# Designing a minibinder for an Agathobaculum substrate-binding protein

An exposed stretch of protein backbone needs hydrogen-bond partners, while the nonpolar side chains beside it favor burial and nearby charges favor water or a countercharge. A binder must reconcile these demands at this site on a substrate-binding domain-containing protein from Agathobaculum.

Target sequence: MKKLTIKDIAKMAGVSHTEDGYRTGLAYFTRCIKGKKSIATGILCISDHFALGVMQAAVETGVDIPGQISLIGFDDVSFASLPKIQLTTISQPKEEICEAAVQTLEELIAADGPAPISCKTIEPVLVRRDTCGPSGGRALW

Starting binder, 63 residues: SNAEKLRIFNALVARFQANPDIEVDVTVEPRPKGRVLTAEFRERGEERPFLVMFEFQPDDDDQ

All structures and binding effects here are computed estimates that only experiments could confirm.

The binder's third strand and the loop before it pair with the backbone of target T41, G42, L44 and I46. Each round mutates the current lead, initially the starting binder, and mutations carry forward only when they produce a new lead. Residues belong to the binder unless assigned to the target.

## The pairing strand and its neighbors

Round 1 makes E4R+E55Q. E4 has no steady contact, while E55 hydrogen-bonds to target H17 and lies near the like charge of target D20. Predicted binding is improved, giving a new lead. R4 stays out of contact and Q55 hydrogen-bonds to both target residues, so relief of charge repulsion is the likely explanation.

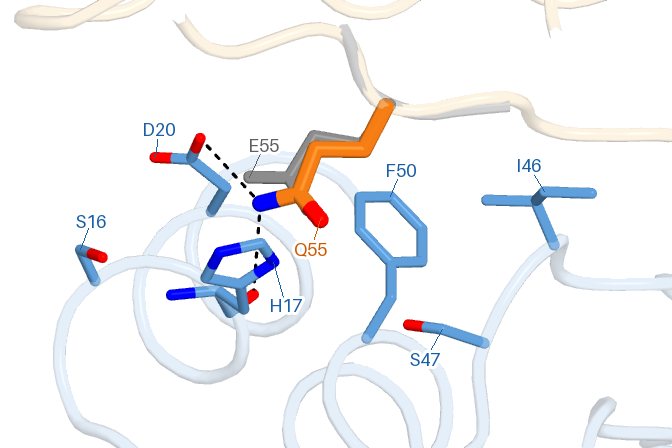
E55Q beside target H17, D20 and F50, with the old side chain gray, the new one orange and target residues blue. Only one of the repeated predictions is pictured each time, with dashes for its possible hydrogen bonds; the text goes by what most predictions agree on, which may be fewer bonds.

Round 2 introduces E43F+E46R+F54G. Neither glutamate holds a contact, and F54 rests on target I46. The modelled interface improves, and this becomes the current lead. F43 grazes target I109, R46 grazes target A110 and D112, and G54 makes little contact. V36 now meets target D20 and F56 meets target I46, perhaps reflecting a closer fit, though no mutation can be credited alone.

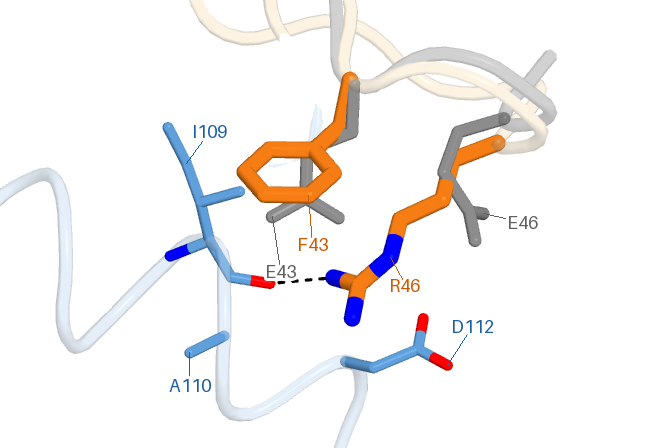
E46R and E43F near target I109, A110 and D112, with the old binder laid onto the new pose.

Round 3 tests F16Y+R31L+V36L. F16 brushes target V102 and E106, R31 bonds to target D20 and T24, and V36 lies against target D20 and F50. Predicted affinity is far lower. The pose shifts, with Y16 on target V102 and L36 on target T24 and F50. L31 cannot supply arginine's salt bridge or hydrogen bond, a plausible part of the loss.

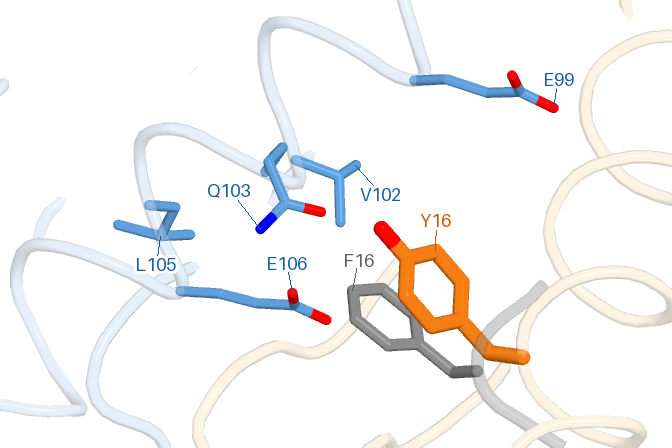
F16Y near target V102, L105 and E106.

Round 4 combines I8M+R48L+M53Y. I8 touches target F74, R48 hydrogen-bonds to the backbone of target I39, A40 and Q68, and M53 nestles against target T24, I43 and F50. The variant scores far below the current lead, with no reliable pose. Leucine cannot make R48's side-chain bonds, but the cause remains unresolved.

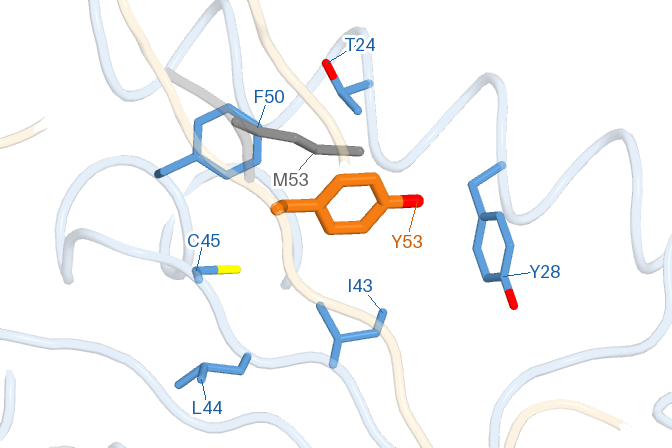
M53Y among target T24, Y28, I43 and F50.

Round 5 makes L37M+Q55Y. L37 has no steady contact, while Q55 hydrogen-bonds to target H17 and touches target D20 and F50. Predicted binding is reduced. M37 remains uninvolved, Y55 moves to target I46, and the binder shifts, costing R48 much of its hold. The ring may fit poorly where glutamine sat.

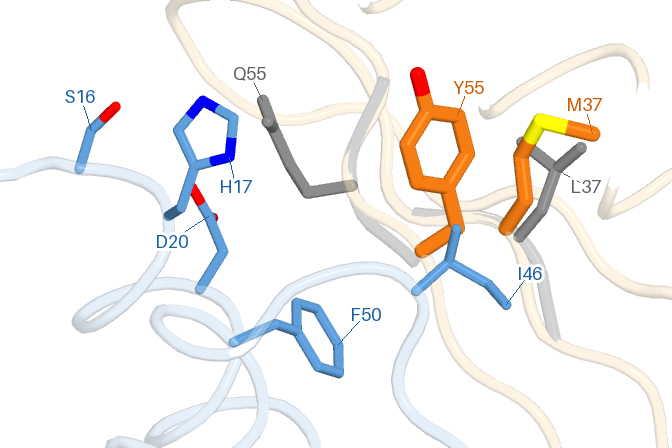
Q55Y and L37M, with target H17, D20, I46 and F50.

Round 6 pairs the same tyrosine with another mutation, T38V+Q55Y. T38 only skims target T24. Again the modelled interface deteriorates. V38 behaves like threonine, while Y55 again settles on target I46 in a shifted pose. The repetition points to tyrosine as the likely cause.

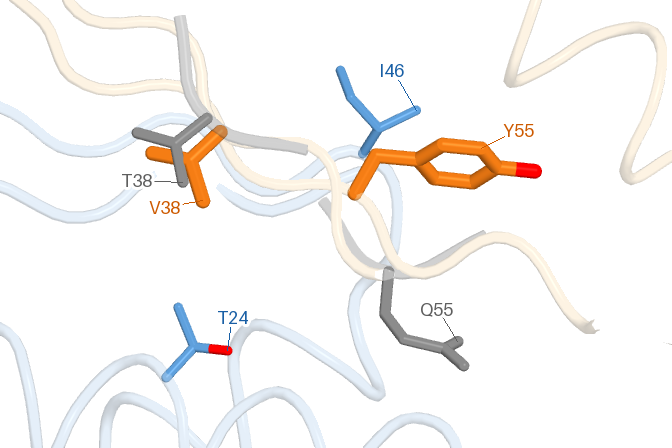
Q55Y and T38V with target T24 and I46, the old binder laid onto the new pose.

## The loops and the helix face

Round 7 tries K33R+R46A. K33 rests on target S16, and R46 lightly touches target A110 and D112. Predicted binding is essentially unchanged, so the current lead stays. R33 barely reaches the serine and A46 loses contact, suggesting that these peripheral contacts contribute little.

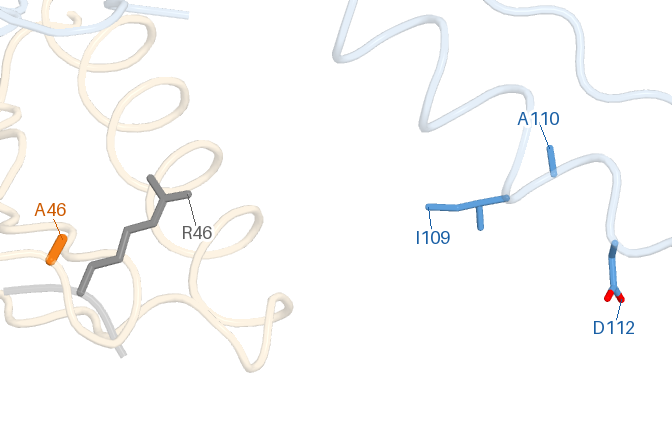
R46A near target I109, A110 and D112.

Round 8 introduces F50L+M53R. Binder F50 covers target G42, L44, L105 and I109, while M53 sits against target T24, I43 and F50 and pairs with the target backbone. The pair is predicted to destabilize the complex greatly. In a shifted pose, L50 keeps only target G42 and I109, and R53 loses the backbone pairing. Reduced coverage and a charge in nonpolar surroundings could both contribute.

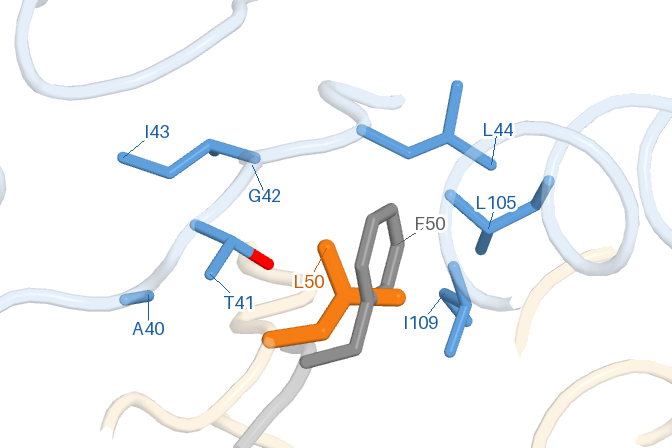
Binder F50L near target G42, L44, L105 and I109.

Round 9 alters the helix with L12I+R15F. L12 leans on target V102, and R15 grazes target E99. Predicted affinity falls sharply. F15 takes over target V102, I12 makes only glancing contacts, and R48 loses several partners as the pose shifts. The new helix packing may come at the loop's expense.

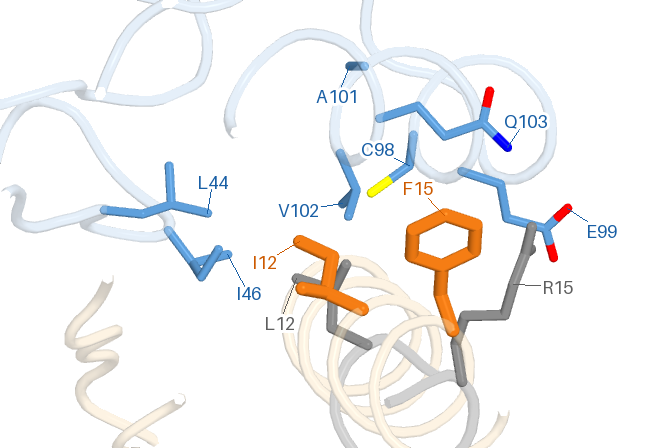
L12I and R15F near target L44, I46, E99 and V102.

Round 10 tests F16E+F50Y+F56L. F16 lightly touches target V102 and E106, binder F50 covers the patch around target L44, and F56 rests on target I46. This variant scores below the current lead. E16 and L56 make no steady contact, and Y50 merely brushes target A40, T41 and G42. Lost nonpolar burial is a likely cause.

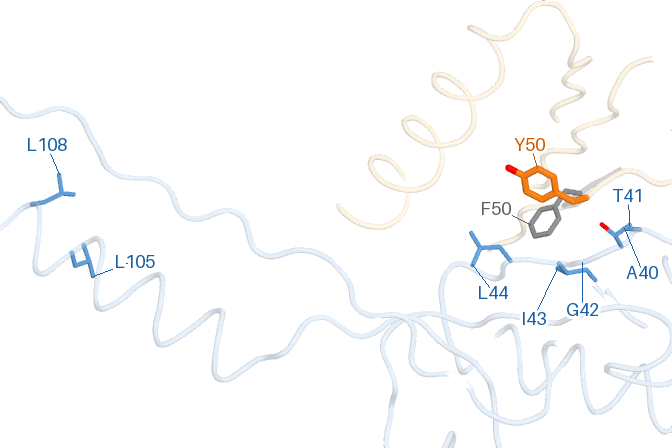
Binder F50Y near target A40, T41, G42 and L44.

Round 11 makes R15M+F43Y, replacing residues that just reach target E99 and I109, respectively. Predicted binding is reduced. Y43 loses contact, while M15 settles on target C98 and V102. As in round 9, new packing here accompanies a shifted pose and lost R48 bonds, which may outweigh it.

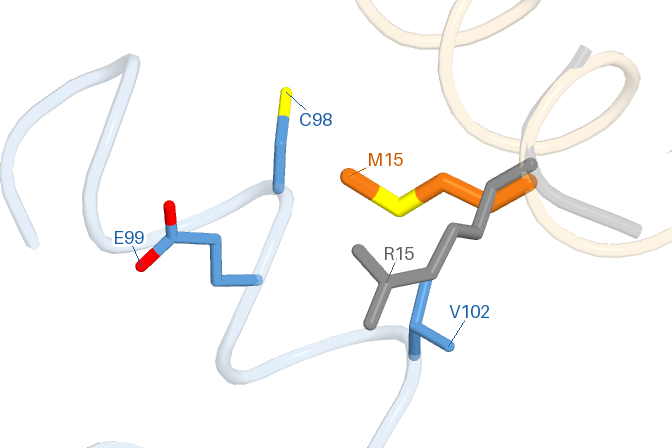
R15M beside target C98, E99 and V102.

Round 12 introduces R15V+F16I, where the old residues only skim target E99, V102 and E106. The variant scores far below the current lead and has no dependable pose. Such light contacts do not explain this, although β-branched side chains may weaken the helix.

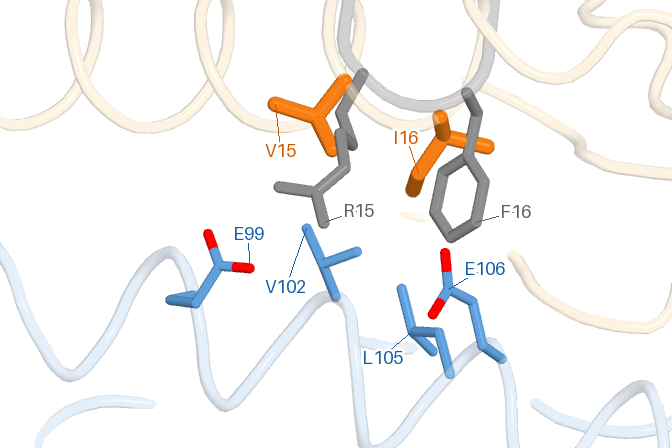
R15V and F16I near target E99, V102 and E106, with the variant laid onto the earlier pose.

Round 13 combines I8G+K33L+R48D. I8 touches target F74, K33 touches target S16, and R48 bonds to the target's loop backbone. Predicted affinity is lower. G8 grazes target C98, L33 meets target A13, and D48 keeps only a contact with target T41. Aspartate cannot donate hydrogen bonds as arginine does, which probably contributes, as may glycine's loss of packing.

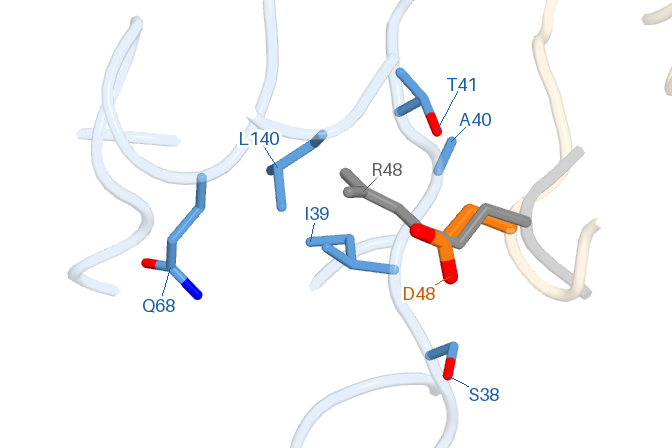
R48D beside target I39, A40, T41 and Q68.

## Along the strand pairing

Round 14 makes V52L+Q55K. V52 lies on target L44 and I46, and Q55 hydrogen-bonds to target H17 beside target D20. The pair is predicted to stabilize the complex and becomes the current lead. L52 keeps valine's partners, while K55 forms a salt bridge with target D20. Charge complementarity is the likely benefit, though leucine may also help.

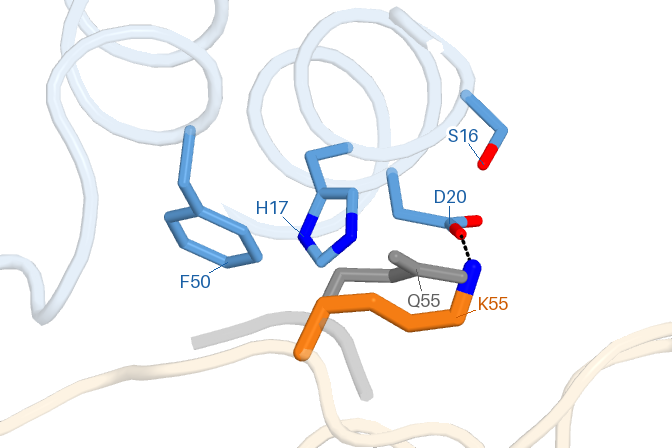
Q55K beside target H17, D20 and F50.

Round 15 tests K5D+M53Y. K5 touches target I46 and F74 and forms a salt bridge with target D75, while M53 lies against target T24, I43 and F50. The modelled interface deteriorates. Y53 preserves methionine's contacts and backbone pairing and adds target C45, whereas D5 retains only target I46. The lost salt bridge is a plausible cause, but tyrosine is not cleared.

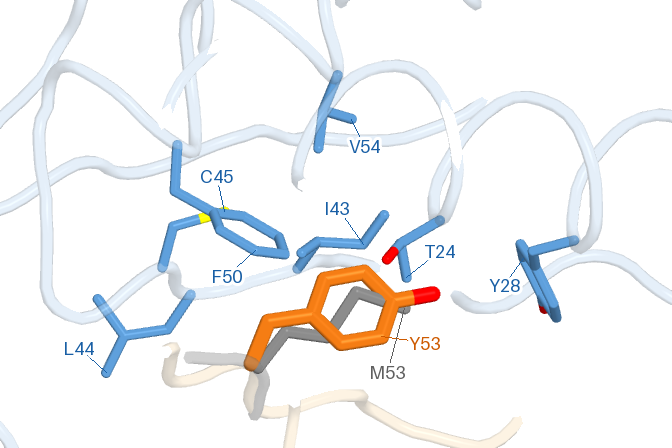
M53Y among target T24, I43, C45 and F50, with the old binder laid onto the new pose.

Round 16 introduces E29W+K55Q+F56Y. E29 grazes target T24, K55 pairs with target D20, and F56 rests on target I46. Predicted binding is greatly reduced. W29 reaches target A27, Q55 trades the salt bridge for a hydrogen bond to target H17, and Y56 loses contact. Glutamine served in earlier leads, so the other mutations probably share responsibility.

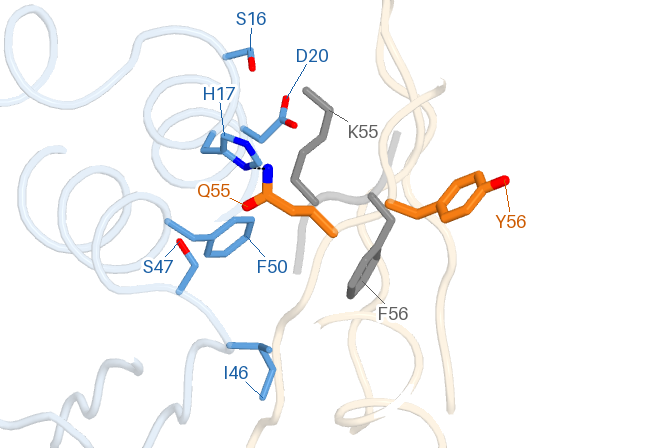
K55Q and F56Y near target H17, D20, I46 and F50.

Round 17 makes F9M+L51E. F9 brushes target I46, while L51 sits against target Y28, A40 and I43 and pairs with the target backbone. Predicted affinity is far lower, and no credible pose emerges. Placing a carboxylate in this nonpolar patch is the likeliest problem.

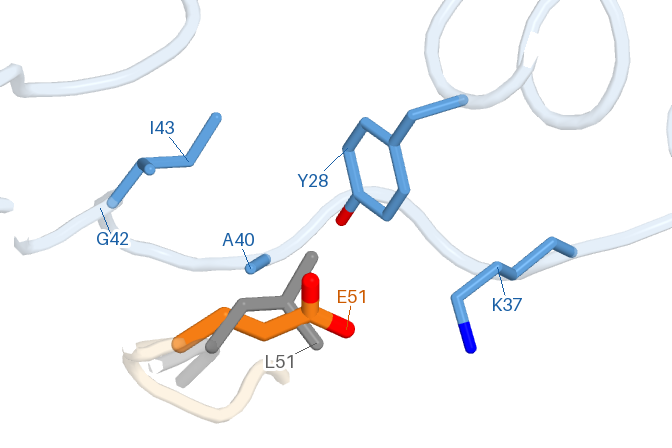
L51E near target Y28, A40 and I43.

## What the target asks of a binder

The best design comes from round 14 and carries E4R+E43F+E46R+V52L+F54G+E55K. Its modelled interface is confident, and it scores far above the start.

Final binder: SNARKLRIFNALVARFQANPDIEVDVTVEPRPKGRVLTAEFRFRGRERPFLLMGKFQPDDDDQ

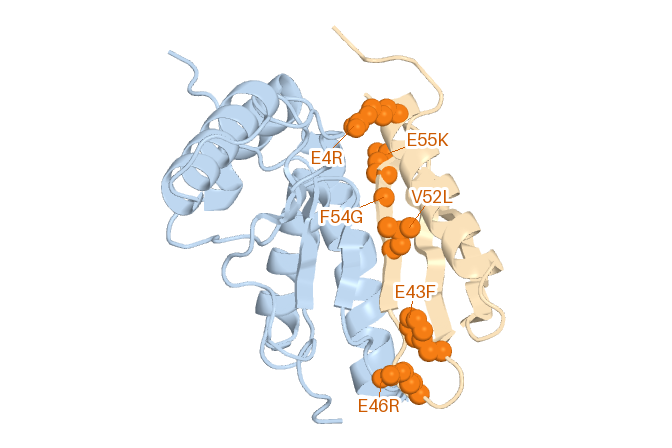
The final complex, with the target pale blue, the binder pale orange and side chains that differ from the start as orange spheres.

Since mutations came in groups, individual preferences remain inferences. The predictions favor a strand paired with the target's backbone from T41 to I46 and lined with nonpolar side chains. Binder F50 and L52 cover target L44, L51 and M53 cover target I43, and F56 covers target I46. On the helix, I8 meets target F74.

Around this core, they favor positive side chains: K55 and R31 at target D20, K5 at target D75, and R48 donating hydrogen bonds to the target's loop backbone. Binder E40 supplies the opposite charge for target K37, while positions 33 and 46 appear more tolerant.

The predictions argue against charges at 51 or 53, glutamate or tyrosine at 55, and replacing phenylalanine at 50 or 56. They also disfavor nonpolar replacements at 15 and any added packing that costs R48 its hydrogen bonds.